Q: The target is an acyl-CoA thioesterase from unclassified Candidatus Arthromitus.
Target sequence: MKSIRDIEVRYSETDQMGVVYHSNYLVWMEIGRTNFIKDIGFNMVDFERDGFLFPVYEMDIKFISPTRYDEKIYVETSIHKLSRVKMVYEQRILNDKNEEKTRAFVTIVCVTKDDFKITRFDRELKEFYDRCLKFLES
Starting nanobody, numbered straight along the chain: EVQLVESGGGLVQPGGSLRLSCAASGYTFRIIIMGWYRQAPGKGREFVAAIISTGSTDYADSVKGRFTISRDNSKNTVYLQMNSLRAEDTAVYYCAALSREDLGYTYWGQGTQVTVSS

Modelled complex:
Amino acid sequence: MKSIRDIEVRYSETDQMGVVYHSNYLVWMEIGRTNFIKDIGFNMVDFERDGFLFPVYEMDIKFISPTRYDEKIYVETSIHKLSRVKMVYEQRILNDKNEEKTRAFVTIVCVTKDDFKITRFDRELKEFYDRCLKFLES
Amino acid sequence: EVQLVESGGGLVQPGGSLRLSCAASGYTFRIIIMGWYRQAPGKGREFVAAIISTGSTDYADSVKGRFTISRDNSKNTVYLQMNSLRAEDTAVYYCAALSREDLGYTYWGQGTQVTVSS
């Protein structure tokens, strides 16, 4: 299952030559992950209210070609790997001609607010974990 | 290993403001989340606010709309802007961090006292 989120490139996200600063790709990827969670029937706000946070453990990004001001782009998000404590997303940023701009693997961990300790997806967020497994098996 | 040092606590009247700082040192490039907790006399330590490495923030309901957490990545420093302070905000405020190299261990600062009284 692939989640798609359209992104409008804004002038404030670009340098003087109209090329997007790389830091903005991280923001777009976060938007994509939030959209993925909604597309599979869950809500990040509810997880946070229930006492969980989802920091990025690591990110492996390849910058393939630059993105320019007012270029029409979208973020593609899917599950790459899932374990009891780590979830790995595959994310791509593409333009409306389906030219790949950036590809990333983003690893997320689940942390409790009570004490900032890592915890298990398959126990604390079981319904979410099980649904992600179904999409990974396809 | 990471060391955390809080500053900016003090005495303030109800309705006043304070800004807390937490400076991180050591292997700080591996920190994935930082935040603030507080402990009032005779009570357990409670969550106040957190900021993750991507910039997303979260707050306890009791402080939402009054407190703002922010980060200066160039200084490995997290701030807590506390506005509209109330007597019930009186506590020792602790900075906390989780490093991806020590996922089973939470780093804590020594705390800074905030007292809200007239």
All structures and outcomes here are computed by a structure prediction model; no experiment has checked them. The first variant carries one mutation in CDR3, Leu98 to Tyr. How does it compare with the starting design, the first template?

A: It scores far below the template, which stays as it is. In the template, Leu98 rests against the target's Val111 and Phe116, a greasy patch. The model finds no reliable placement for Tyr98. A likely reason is that tyrosine is bulkier and carries a polar hydroxyl, so it suits this patch less well than leucine.

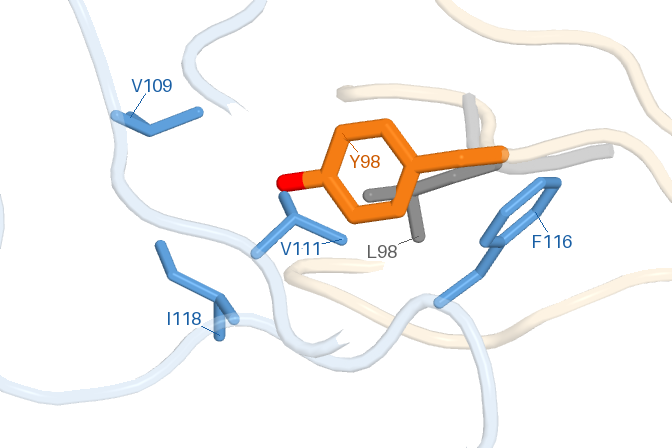
Leu98 (gray) and its replacement Tyr98 (orange), laid onto the earlier design's pose, near target residues Val109, Val111, Phe116 and Ile118 (blue). In every panel, a dashed line is a polar contact in that particular model; the text follows the consensus of the predictions, so the two can differ.

Q: Next come two CDR3 mutations together: Ala97 to Phe and Arg100 to Tyr. What happens?

A: Predicted binding is weaker, and the template is kept. Ala97 only grazes the target's Phe116, while Arg100 lies against Tyr57 and its side chain hydrogen-bonds to that residue's backbone. Neither new side chain is placed with confidence. Tyrosine lacks arginine's positive charge, which may matter, but this pair cannot show which mutation does the damage.

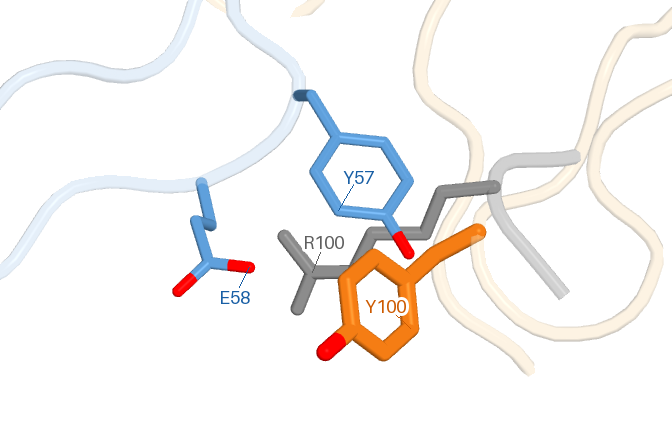
The Arg100 to Tyr mutation, with target residues Tyr57 and Glu58.

Q: In CDR2, Ile52 becomes Phe. Is that helpful or harmful?

A: The mutation is predicted to be helpful, by a large margin, and this variant becomes the new template. Ile52 touches only Pro55 on the target; Phe52 reaches Leu53, Phe54 and Pro55. A large aromatic side chain probably covers this hydrophobic loop better. Thr106 in CDR3 also changes partner, with its side chain now hydrogen-bonding to the backbone of Phe116 instead of Asp115.

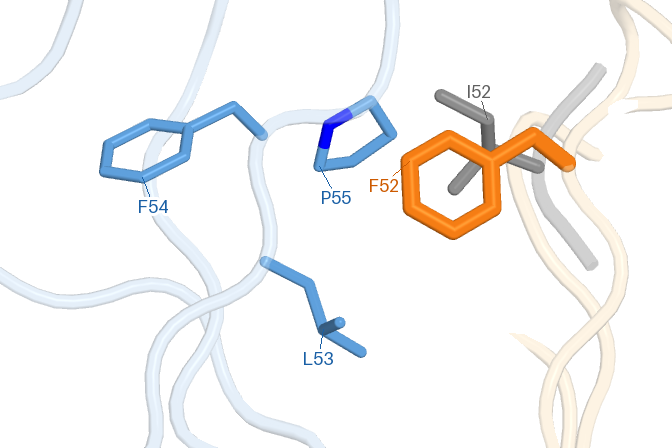
Ile52 to Phe beside the target loop residues Leu53, Phe54 and Pro55.

Q: With Phe52 now in the template, Met34 in CDR1 is changed to Thr. Does it matter?

A: Hardly: the mutation is predicted to be harmless, scoring level with the template, which is retained. Met34 makes only slight contact with the target's Phe116, and Thr34 does the same. A side chain this marginal to the interface probably has little to lose.

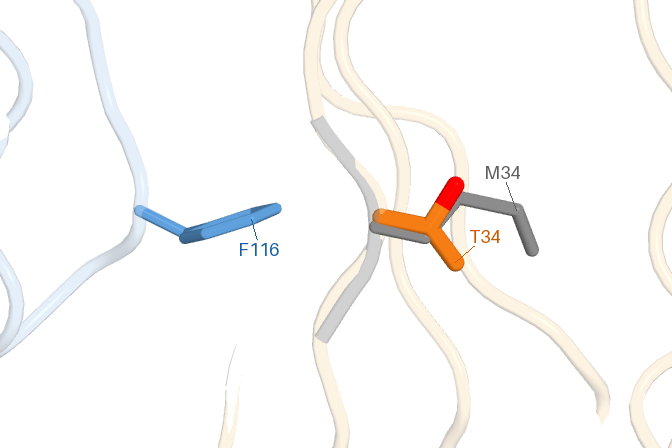
Met34 to Thr, with target residue Phe116.

Q: Ala97 in CDR3 is mutated again, this time alone and to Leu. What is the outcome?

A: There is a large predicted loss, so the template stands. Ala97 just brushes Phe116, and the model cannot settle on a position for Leu97. The extra bulk may be hard to accommodate at a spot where alanine sits so close to the target.

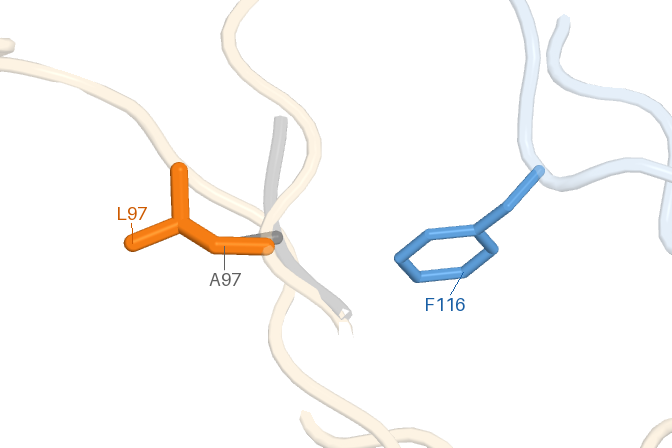
Ala97 to Leu, laid onto the earlier design's pose, with target residue Phe116.

Q: What about Asp58 to Ser, in CDR2?

A: The variant comes out about even with the template, which is not replaced. Asp58 forms a salt bridge with the target's Lys113 but also sits close to Glu48, another negative charge. Ser58 gives up the salt bridge and hydrogen-bonds to Glu48 instead. Losing an attraction and a repulsion together may roughly balance, though Leu98 also loses its modelled contacts with Val111 and Phe116.

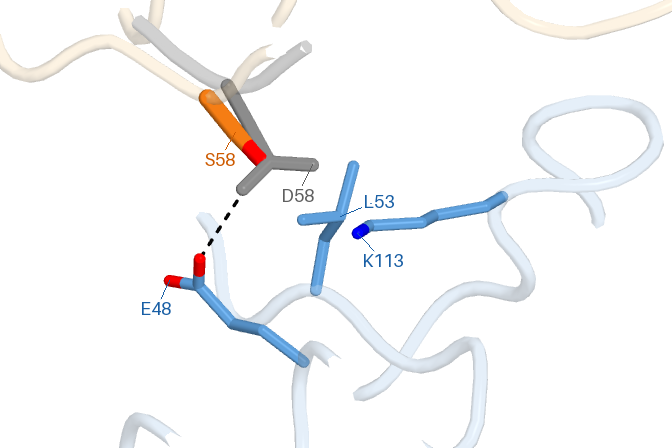
Asp58 to Ser, with target residues Glu48, Leu53 and Lys113.

Q: Leu98 in CDR3 is now mutated to Ser. How does this variant fare?

A: It is predicted to destabilize the complex severely, and the template remains. Ser98 keeps some contact with Phe116 and gains a hydrogen bond to its backbone, but loses Val111. Thr106 also lets go of Phe116. The small, polar serine probably cannot replace leucine's hydrophobic contact.

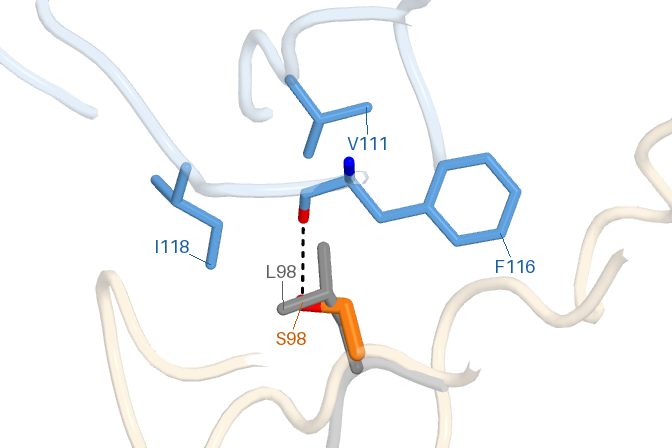
Leu98 to Ser, with target residues Val111, Phe116 and Ile118.

Q: Ser53, in CDR2, becomes Trp. Does the larger side chain change the prediction?

A: Yes, it scores below the template, which is unchanged. Ser53 barely meets Val56, whereas Trp53 touches Val56, Glu58 and Met59 and hydrogen-bonds to the backbone of Val56. Those gains come with losses elsewhere: Leu98 leaves Val111 and Phe116, and Ile33 leaves Pro55. The bulky ring may be bought at the expense of the hydrophobic core of the interface.

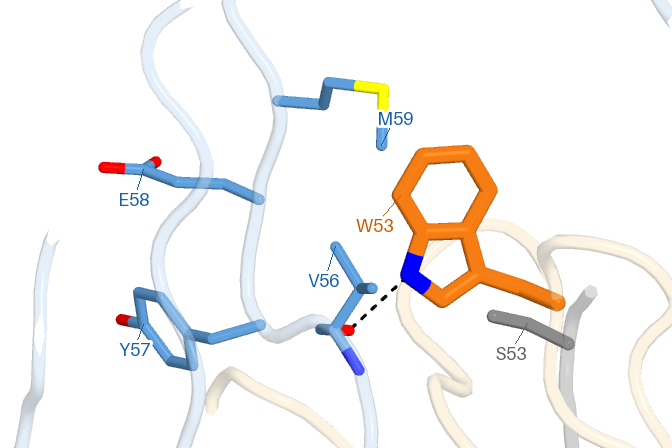
Ser53 to Trp, with target residues Val56, Tyr57, Glu58 and Met59.

Q: Two mutations come together next: Phe52 to Leu in CDR2 and Thr106 to Met in CDR3. What do the predictions say?

A: Predicted binding is far weaker, so both original residues stay. Phe52 covers Leu53, Phe54 and Pro55, while Thr106 touches Phe116 and hydrogen-bonds to its backbone. Methionine's side chain cannot readily make that hydrogen bond, and leucine has no aromatic ring. With neither new residue confidently placed, the loss cannot be divided between them.

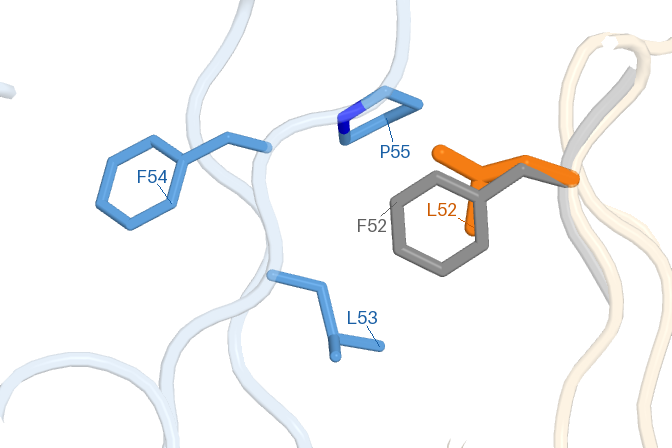
Phe52 to Leu, laid onto the earlier design's pose, with target residues Leu53, Phe54 and Pro55.

Q: Arg100 in CDR3 is mutated on its own, to Leu. What follows?

A: A large predicted loss, leaving the template in place. In this template Arg100 lies against Tyr57 and forms a salt bridge with the target's Glu58. Leu100 still touches Tyr57 but, being uncharged, cannot pair with Glu58. Nearby, Leu103 also loses Tyr57 and Ile118.

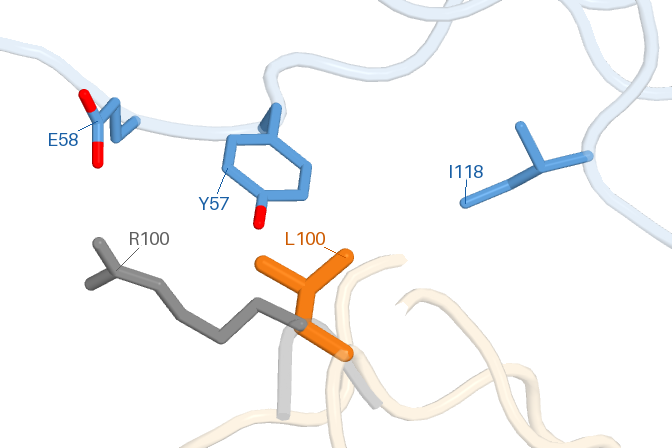
Arg100 to Leu, with target residues Tyr57, Glu58 and Ile118.

Q: And Arg100 to Phe, at the same position?

A: This variant, too, scores far below the template, which is kept. An aromatic ring could in principle suit Tyr57, yet Phe100 has no dependable placement. Like leucine, it lacks the positive charge that can answer Glu58, which is the likeliest common reason.

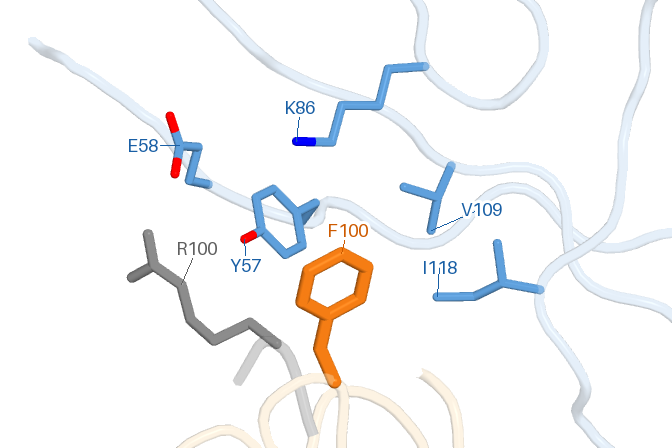
Arg100 to Phe, with target residues Tyr57, Glu58, Lys86, Val109 and Ile118.

Q: Ser56, in CDR2, is changed to Val. Is it tolerated?

A: No, it is predicted to be strongly harmful, and the template does not change. Ser56 hydrogen-bonds to the target's Glu30. Valine cannot do so with its side chain, and it would put a hydrophobic group near a charged one, a plausible reason for the loss. Its modelled position is uncertain.

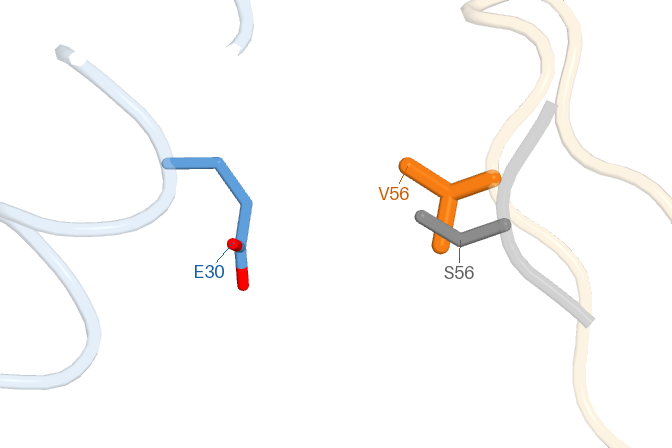
Ser56 to Val, with target residue Glu30.

Q: What if Ser56 becomes Asn instead?

A: The prediction barely moves: the mutation is harmless but no improvement, so serine stays in the template. Asn56 is also polar and keeps the hydrogen bond to Glu30, which fits the unchanged result.

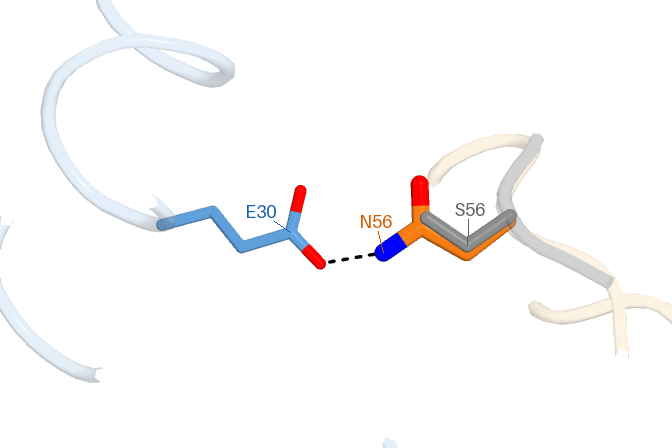
Ser56 to Asn, with target residue Glu30.

Q: Now Ser56 to Gly in CDR2 is combined with Ser99 to Thr in CDR3. What is the result?

A: The pair is predicted to stabilize the complex, a plain gain, and becomes the new template. The contacts do not explain why. Gly56 gives up the hydrogen bond to Glu30, and neither Ser99 nor Thr99 holds a steady contact with the target. The bond therefore seems dispensable here, but the gain belongs to the pair, not to either mutation alone.

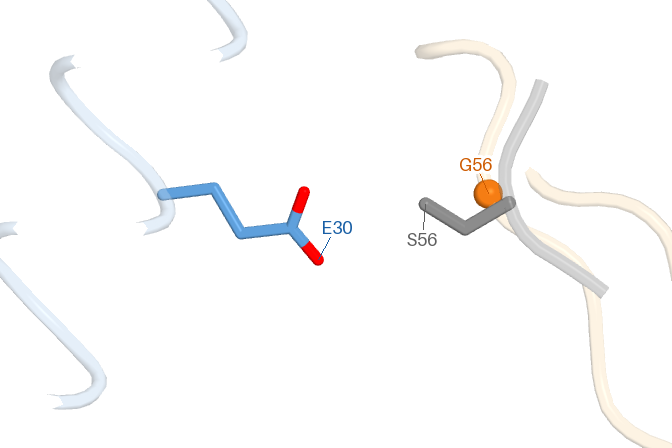
Ser56 to Gly, with target residue Glu30.

Q: Two neighbours in CDR3 are mutated together, Asp102 to Val and Leu103 to Val. How do they do?

A: They bring a large predicted loss, and the template holds. Asp102 only skims Tyr57 and Leu103 only skims Ile118, so such slight contacts do not account for the size of the drop. Neither valine is placed with confidence, and the two effects cannot be separated.

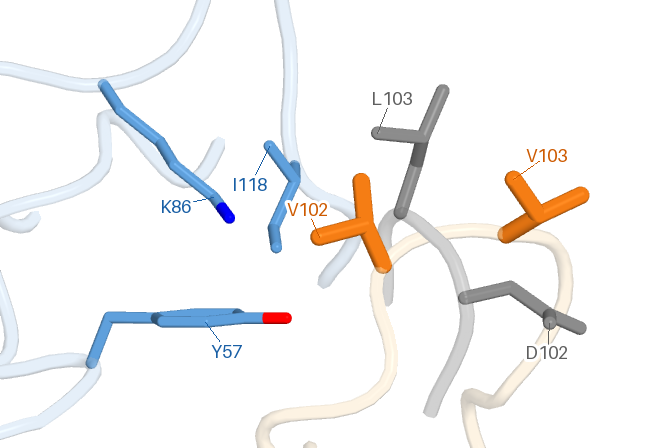
Asp102 to Val and Leu103 to Val, laid onto the earlier design's pose, with target residues Tyr57, Lys86 and Ile118.

Q: Which design is the overall best?

A: It is the variant with Phe52, Gly56 and Thr99, predicted to bind far more strongly than the starting design, though its modelled interface is only moderately confident.
Final sequence: EVQLVESGGGLVQPGGSLRLSCAASGYTFRIIIMGWYRQAPGKGREFVAAIFSTGGTDYADSVKGRFTISRDNSKNTVYLQMNSLRAEDTAVYYCAALTREDLGYTYWGQGTQVTVSS

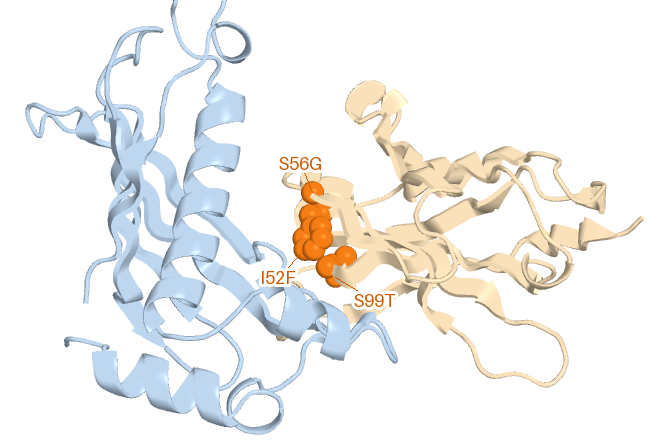
The whole final complex, with the target in pale blue, the binder in pale orange and the side chains that differ from the start as orange spheres.

Q: What, then, does this target want from a binder?

A: The predictions favor a hydrophobic centre with selected polar contacts around it. Position 98 should stay leucine, facing Val111 and Phe116; both tyrosine and serine are predicted to be costly. Position 52 favors phenylalanine over isoleucine against Leu53, Phe54 and Pro55; leucine there is tested only alongside another mutation.

Position 100 favors arginine, beside Tyr57 and Glu58: leucine and phenylalanine both fare far worse. Thr106 is worth keeping for its hydrogen bond to the backbone of Phe116, though it is never tested alone.

Avoid added bulk at position 97, where leucine fails, and at 53, where tryptophan gains contacts but loses overall. At 56, serine and asparagine score alike, glycine is accepted together with Thr99, and valine is best avoided. Position 58 accepts aspartate or serine, and 34 accepts methionine or threonine. Changing Asp102 and Leu103 together looks risky, but which one matters remains open.